# Mutating a minibinder against a DUF2958 protein

The target was a DUF2958 domain-containing protein from a Cryomorphaceae bacterium.

Target sequence: MKLLTPELQQRFDEVGDQAEKPDPLVIAKFFDPVGSAIWYATRYNPDNNQCYGYITVKGYNDWGYFSMKALQNIKRPLAMSIKRDLSFREKPMSEAVPALKPQIRETQLQRARKETEKEHEPER

Starting binder: GRRERFLRRIFSGMSDEEQDELMAVIRAFLEGRISDDEARERLYELLKRLDGDELLVFFTSMFADIDSERGERFMRIFLRVIEEIMRSR

Folding the sequences together gives this model.
């Protein structure tokens, strides 16, 4: 299965940089069909063939970069490879990974609090 | 920085000395100081007790910005070691 199709690349380009979004849109989900690793992609950089997103594997879950070339090259038993979840529809990270809701909500609240404080604080 | 911090968290089951040795193997191979066979042997010894699923995640993150022939060669060696480890379980 080809993971990074022209249509997917175009969608990453249309959405663009999401670095300032506390709850970024997850554009694609990749997974090991015979293991526990899942890659939730929010950005793609064509210059180095690299995605950024959230990665889950057993007891390790974190944001990070990952190579689409490396993903495509992984071979699993019975001639299986890493798959793109074709039933996955684009959604905010908080919906794709519900366990992240508290962290994302806290970030959203902190940003809202900072904006309110700036509006009411006198100049120094 | 951020890639190194992410990689260290994935391999929290490795001692600091083992993590330093892993980085030393990577650097030595990329700089042409060790052979394919030496890199494979040292990688196997370092990685053989680690979880296979975590090794796959590490692999995808480690090789995110490789753009050299020698880096691609190391990627293939690393992947072969992972496959051997996972097959032995």
């Amino acid at each position: 299965m080809k993971l990074l199709t022209p249509e997917l690349q175009q969608r990453f380009d249309e959405v663009g940089d999401q670095a300032e979004k506390p709850d970024p849109l997850v554009i694609a989900k990749f997974f090991d069909p015979v293991g526990s690793a899942i890659w939730y992609a929010t950005r793609y950089n064509p210059d180095n063939n690299q995605c950024y997103g959230y990665i889950t594997v057993k007891g390790y879950n974190d944001w990070g970069y990952f190579s689409m070339k490396a993903l495509q090259n992984i071979k699993r038993p019975l001639a299986m490879s890493i798959k793109r979840d074709l039933s996955f529809r684009e959604k905010p990270m908080s919906e794709a990974v519900p366990a992240l809701k508290p962290q994302i909500r806290e970030t959203q609240l902190q940003r809202a609090r900072k904006e309110t404080e700036k509006e009411h604080e006198p100049e120094r | 920085g951020r890639r190194e911090r992410f990689l260290r968290r994935i391999f929290s089951g490795m001692s600091d000395e083992e993590q330093d040795e892993l980085m030393a193997v990577i650097r030595a191979f990329l700089e042409g100081r060790i052979s394919d066979d030496e890199a494979r042997e040292r990688l196997y010894e370092l990685l053989k007790r680690l979880d296979g699923d975590e090794l796959l995640v590490f692999f995808t993150s480690m090789f995110a910005d490789i753009d050299s022939e020698r880096g691609e060669r190391f990627m293939r060696i690393f992947l072969r070691v992972i496959e051997e480890i996972m097959r032995s379980r």

None of these binders was made or assayed, so all structures and binding effects are predictions.

## 1. Position 13

The first mutant had glutamate in place of the binder's Gly13, a loop residue without steady target contact. The modelled interface improved, and this mutant became the parent. Glu13 made no steady contact either, leaving the gain unexplained.

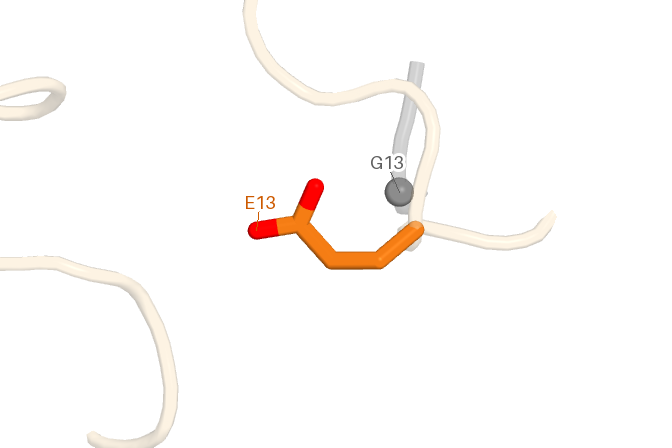
Glutamate (orange) in place of Gly13 (gray), with no target residue (blue in these close-ups) near enough to draw. Throughout, dashed lines are the polar contacts of just the one model drawn; a bond that most other predictions lack is treated as absent in the text.

## 2. Position 83

Helix 5 received arginine in place of Glu83, which had grazed target Lys75. Predicted binding weakened greatly. Arg83 brushed target Arg76 and Pro77, and the charge reversal probably introduced repulsion beside this basic loop.

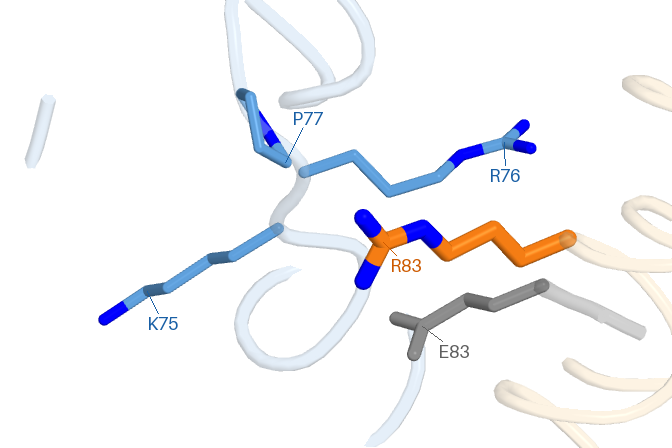
Arginine in place of Glu83, with target Lys75, Arg76 and Pro77.

## 3. Positions 56 and 72

Valine in place of Leu56 (helix 4) accompanied isoleucine in place of Glu72 (helix 5). Leu56 had packed against target Ile74 and Arg76, while Glu72 had formed a salt bridge with target Lys69. The modelled interface deteriorated sharply. Val56 packed only on target Trp39, and Ile72 had no steady partner. Either the lost packing or the lost charge pair could have been responsible.

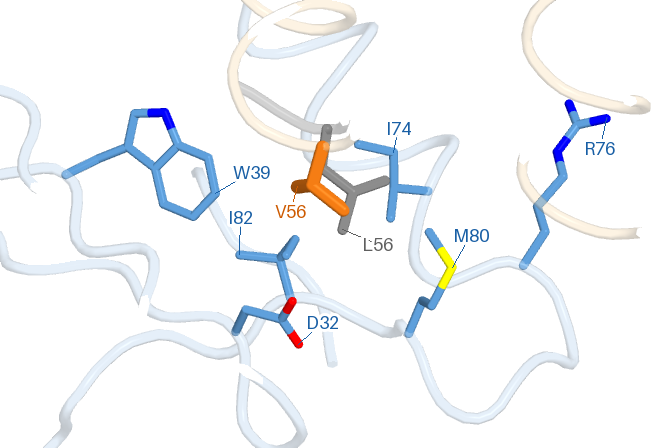
Valine in place of Leu56, with target Trp39, Ile74 and Arg76.

## 4. Position 54

This mutant carried histidine in place of Glu54, a helix 4 residue resting on target Val57. It was expected to be a weaker binder. His54 added packing on target Tyr60 and a hydrogen bond to the backbone of target Lys58, but binder Asp51 stopped packing on that lysine. Removing negative charge near Lys58 may have outweighed the new contacts.

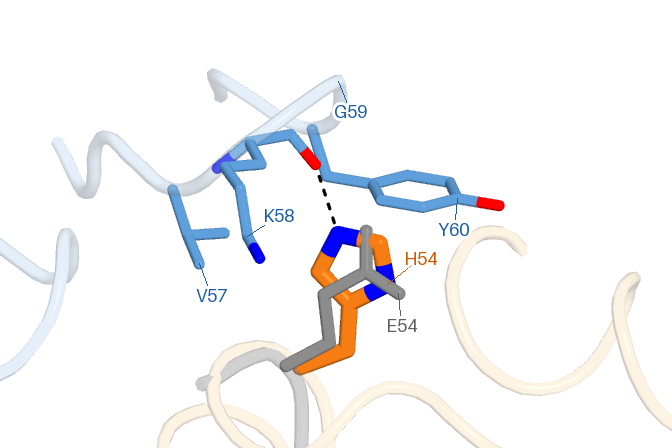
Histidine in place of Glu54, with target Val57, Lys58 and Tyr60.

## 5. Positions 64 and 72

Threonine in place of Ala64 was paired with glutamine in place of Glu72, the partner of target Lys69. Ala64, in a loop, had packed on target Gln50, Tyr65 and Phe66, with a backbone hydrogen bond to Gln50. The pair was predicted to impair binding. Thr64 kept only Gln50 as a partner, and neutral Gln72 could not form the salt bridge. Both losses plausibly mattered.

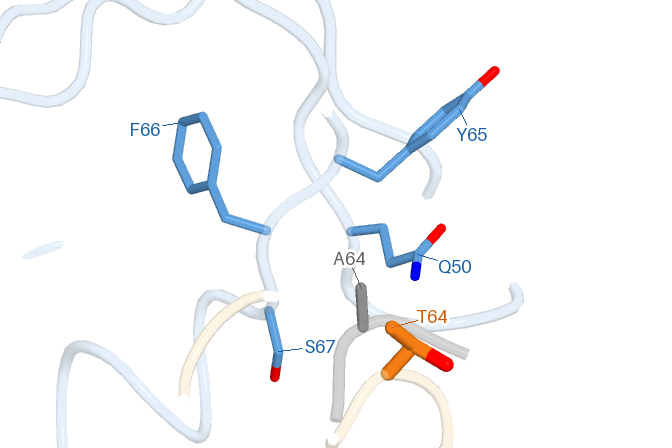
Threonine in place of Ala64, with target Gln50, Tyr65 and Phe66.

## 6. Positions 6 and 75

The mutations were lysine in place of Phe6 (helix 1), which had packed on target Tyr60, and leucine in place of Met75 (helix 5), which had lain against target Lys69 and Ala70. This mutant was predicted to bind far more weakly. It had no reliable docked structure, so its contacts could not explain why.

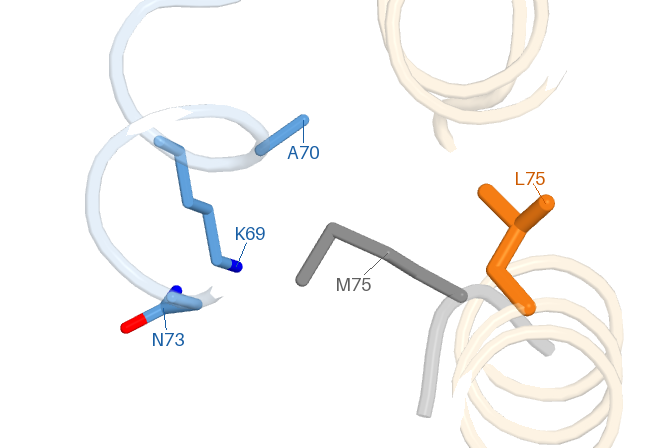
Leucine in place of Met75, with target Lys69, Ala70 and Asn73.

## 7. Position 56

Valine in place of Leu56, the residue against target Ile74 and Arg76, now appeared alone. It was predicted to impair binding severely. Val56 retained both partners and added target Trp39, but binder Val57 and Thr60 stopped packing on that tryptophan. A shorter side chain, branched near the backbone, may have changed how helix 4 sat.

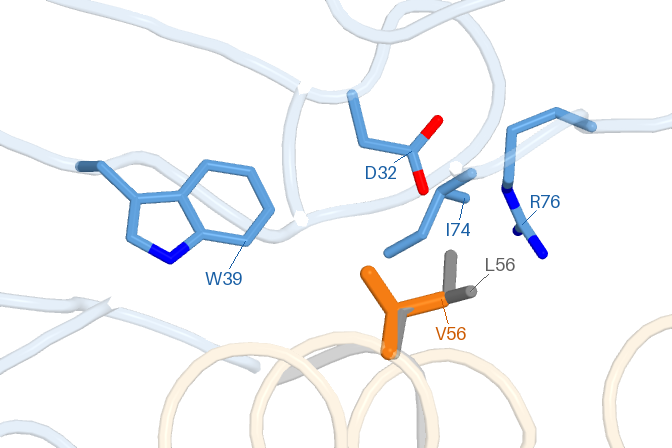
Valine in place of Leu56, with target Asp32, Trp39, Ile74 and Arg76.

## 8. Positions 6 and 20

Leucine in place of Phe6, which had rested on target Tyr60, came with glutamate in place of Asp20, a helix 2 residue lacking steady target contact. The modelled interface improved greatly, making this the new parent. Leu6 only skimmed Tyr60 and Glu20 gained no partner, so contacts did not explain the gain. Both new residues generally favor helices, which may have steadied the fold.

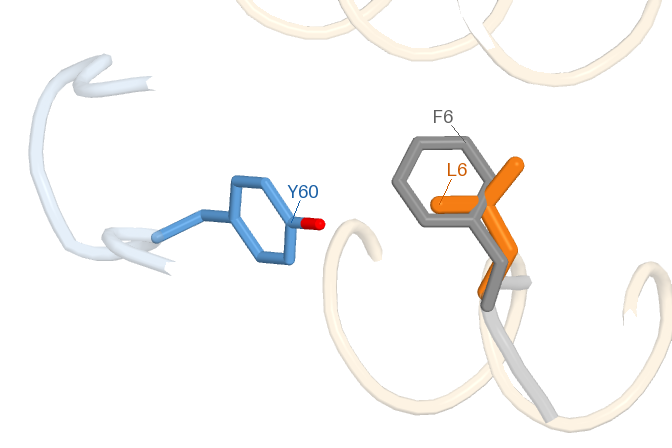
Leucine in place of Phe6, with target Tyr60.

## 9. Positions 56 and 64

This mutant combined serine in place of Leu56 with methionine in place of Ala64, altering the residues against target Ile74 and Arg76 and against target Gln50, Tyr65 and Phe66, respectively. It was expected to be a much weaker binder. No trustworthy pose emerged. Lost hydrophobic bulk at 56 or crowding at 64 could have been the cause.

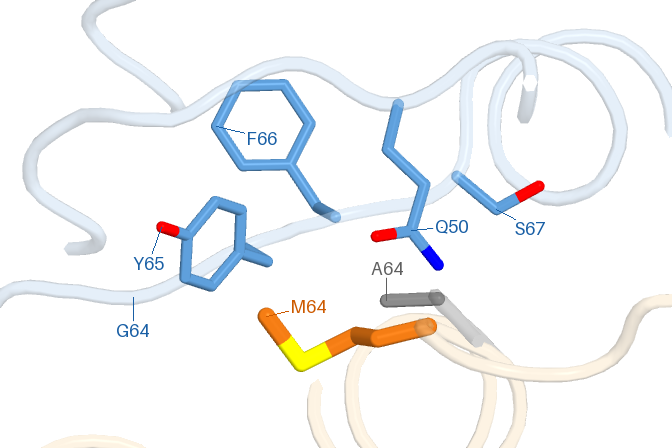
Methionine in place of Ala64, with target Gln50, Tyr65, Phe66 and Ser67.

## 10. Positions 6 and 56

Phenylalanine in place of Leu6, which had grazed target Tyr60, joined isoleucine in place of Leu56, which had packed on target Ile74 and Arg76. Predicted binding weakened. Phe6 packed on Tyr60 again, while Ile56 traded its partners for target Trp39, which lost its packing with binder Thr60. That shift, or undoing part of mutant 8, may have been costly.

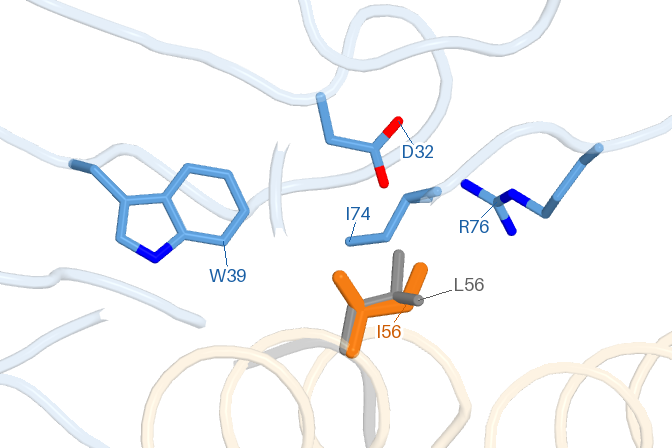
Isoleucine in place of Leu56, with target Trp39, Ile74 and Arg76.

## 11. Positions 6 and 64

Next came isoleucine in place of Leu6, near target Tyr60, and leucine in place of Ala64, against target Tyr65 and Phe66. The modelled interface deteriorated greatly. Leu64 added packing on target Gln50 and Ser67, but Ile6 moved toward target Trp63 and Gly64. Binder Arg9 lost its salt bridge to target Asp62, and binder Ile10 left Tyr60, suggesting that helix 1 had been displaced.

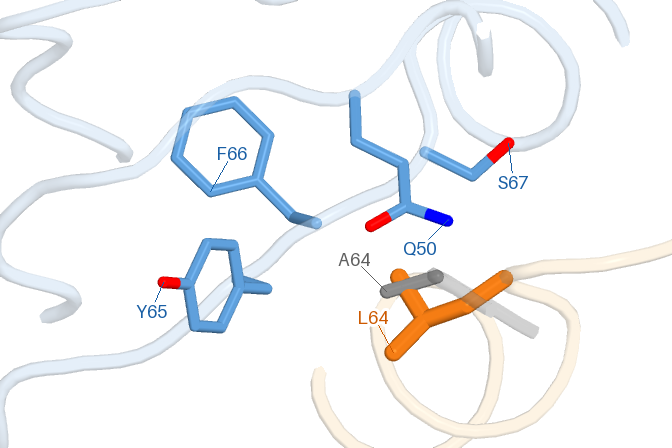
Leucine in place of Ala64, with target Gln50, Tyr65, Phe66 and Ser67.

## 12. Position 61

Helix 4 took leucine in place of Ser61, which had hydrogen-bonded to the backbone of target Tyr65. Predicted binding was about the same, and the parent stayed. Leu61 packed on target Ile55, Tyr60 and Phe66, perhaps offsetting the loss of that bond and of the salt bridge between binder Asp53 and target Lys58.

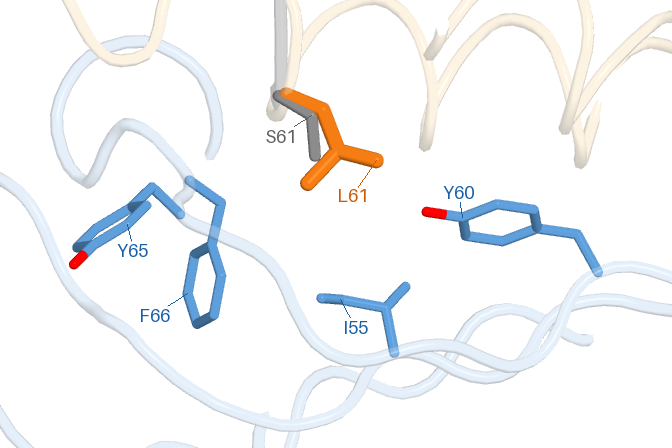
Leucine in place of Ser61, with target Ile55, Tyr60, Tyr65 and Phe66.

## 13. Positions 79 and 86

Helix 5 carried alanine in place of Leu79, which had packed on target Asn73 and Ile74, and phenylalanine in place of Met86, which had packed on target Arg76. The modelled interface neither improved nor deteriorated appreciably, so the parent was retained. Ala79 kept only Asn73, and Phe86 still met Arg76. Either both changes were mild or their effects cancelled.

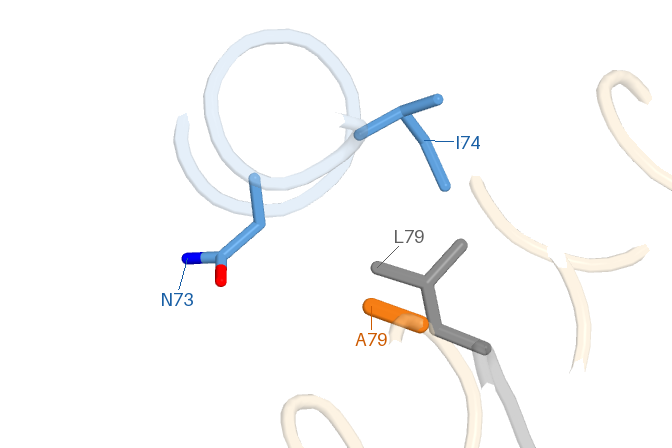
Alanine in place of Leu79, with target Asn73 and Ile74.

## 14. Positions 64 and 79

Glutamine in place of Ala64, against target Tyr65 and Phe66, accompanied valine in place of Leu79, against target Asn73 and Ile74. The mutant was predicted to bind much more weakly. Gln64 merely brushed target Gln50 and Ser67, losing the backbone hydrogen bond, while Val79 kept only Ile74. Since a smaller residue at 79 had been tolerated in mutant 13, bulk at 64 was the likelier cause.

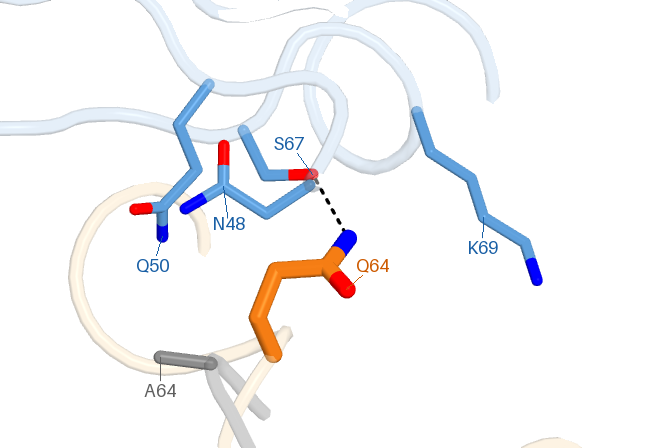
Glutamine in place of Ala64, with the old binder overlaid on the new pose beside target Asn48, Gln50, Ser67 and Lys69.

## 15. Positions 76 and 86

Helix 5 received glutamate in place of the binder's own Arg76, which lacked steady target contact, and phenylalanine in place of Met86, which had packed on target Arg76. This mutant was expected to be a stronger binder and became the parent. Phe86 packed on target Arg76 and Pro77, and binder Asp53 switched its salt bridge from target Lys58 to target Arg76. Glu76 gained no steady contact. Broader ring packing or more negative charge could have helped.

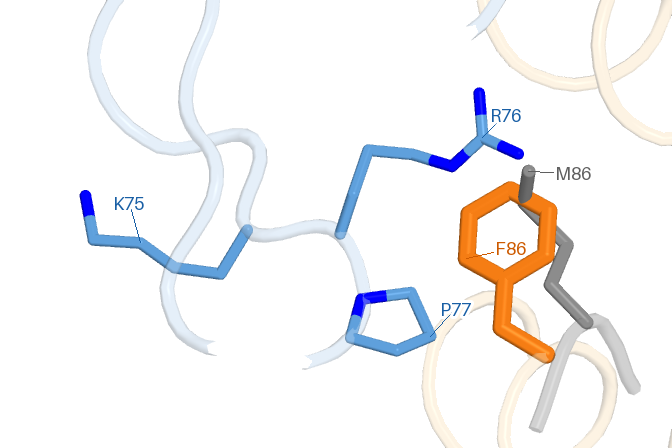
Phenylalanine in place of Met86, with target Lys75, Arg76 and Pro77.

## 16. Positions 52 and 61

Helix 4 had proline in place of Gly52, which made no steady contact, and leucine in place of Ser61, which now only grazed target Ile55, Tyr65 and Phe66. The combination was predicted to impair binding. Pro52 brushed target Arg76, and Leu61 packed as in mutant 12. Leucine alone had been neutral there, on a different parent, so proline's rigid backbone was the likelier problem.

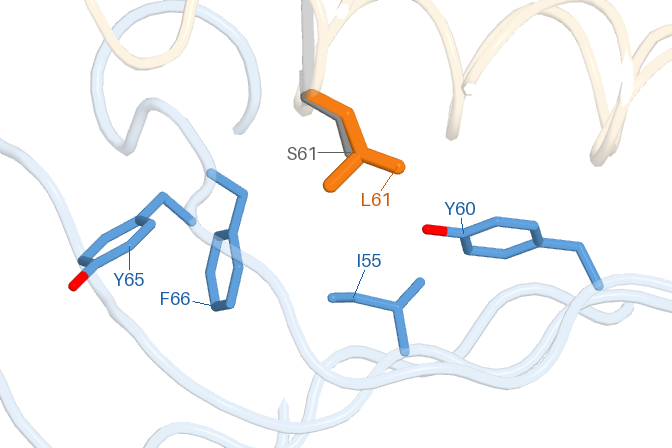
Leucine in place of Ser61, with target Ile55, Tyr60, Tyr65 and Phe66.

## 17. Positions 60 and 65

Alanine in place of Thr60 (helix 4) came with threonine in place of Asp65, a loop residue skimming target Gln50. Thr60 had hydrogen-bonded to target Trp39 and packed on it and on target Ala70 and Leu71. The modelled interface deteriorated severely. Ala60 kept Leu71 and a backbone hydrogen bond with target Ser67, while Thr65 had no steady contact. Losing the hydroxyl and methyl groups at 60 probably mattered most, though this was not isolated.

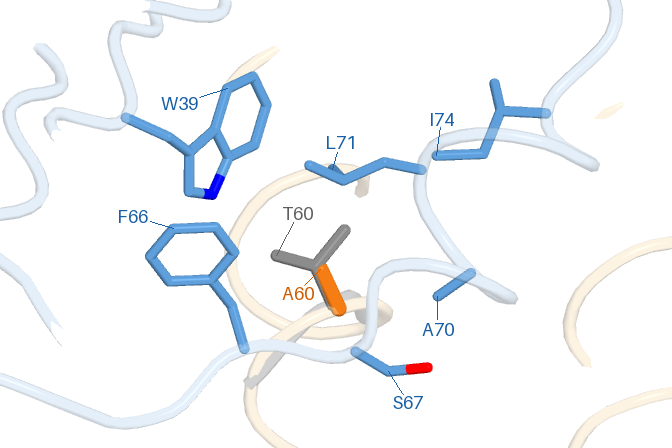
Alanine in place of Thr60, with target Trp39, Ser67, Ala70 and Leu71.

## 18. Positions 56 and 66

Isoleucine in place of Leu56, against target Ile74 and Arg76, was paired with valine in place of Ile66, a loop residue without steady contact. Predicted binding was essentially unchanged, and the parent stayed. Val66 gained no partner. Ile56 kept both of leucine's and added target Asp32 and Trp39, perhaps compensating as binder Val57 and Thr60 lost their packing on Trp39.

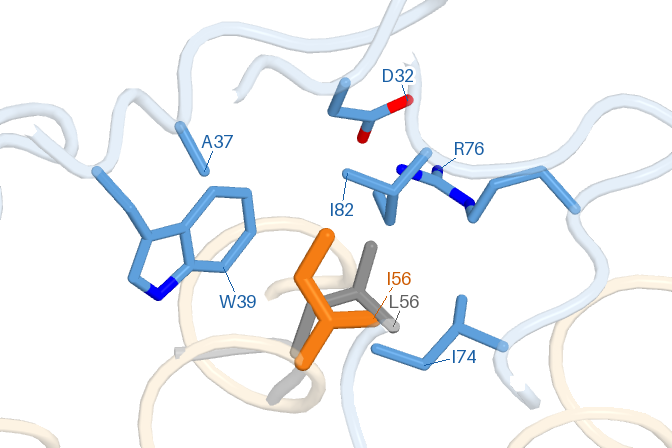
Isoleucine in place of Leu56, with target Asp32, Trp39, Ile74 and Arg76.

## What this target wants from a binder

The best design was mutant 15, predicted to bind far more tightly than the starting binder. It carried Leu6, Glu13, Glu20, Glu76 and Phe86.

Final binder: GRRERLLRRIFSEMSDEEQEELMAVIRAFLEGRISDDEARERLYELLKRLDGDELLVFFTSMFADIDSERGERFMEIFLRVIEEIFRSR

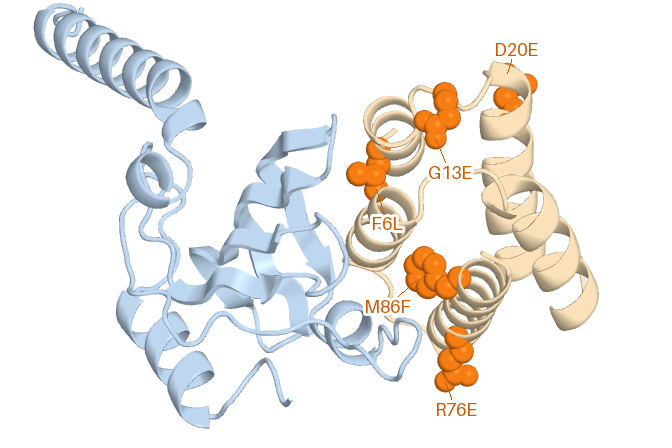
The final complex, with the target pale blue, the binder pale orange and the mutated side chains as orange spheres.

The predictions favored a largely hydrophobic core on helix 4. Binder Leu56, Val57 and Phe59 covered target Trp39, Ile55, Ala70 and Ile74, while Thr60 combined packing with a hydrogen bond to Trp39. At 56, valine was very costly and isoleucine at best neutral. Position 64 appeared to need a small residue: every mutant enlarging the alanine fared worse, though each carried another mutation.

Around this core, the models favored acidic binder residues (Asp51, Asp53, Glu54, Glu72 and Glu83) near target Lys58, Lys69, Lys75 and Arg76, with binder Arg9 facing target Asp62. The preferred design also had binder Ile10 on target Tyr60, Met75 on target Lys69 and Ala70, and Phe86 on target Arg76 and Pro77. Leucine at 6 and glutamates at 13, 20 and 76 appeared in improved mutants despite little or no contact.

The predictions argued against arginine at 83, removing the acids at 54 or 72, shrinking 56 or 60, and probably proline at 52. Extra contacts alone, as with His54 or Leu61, did not ensure tighter predicted binding.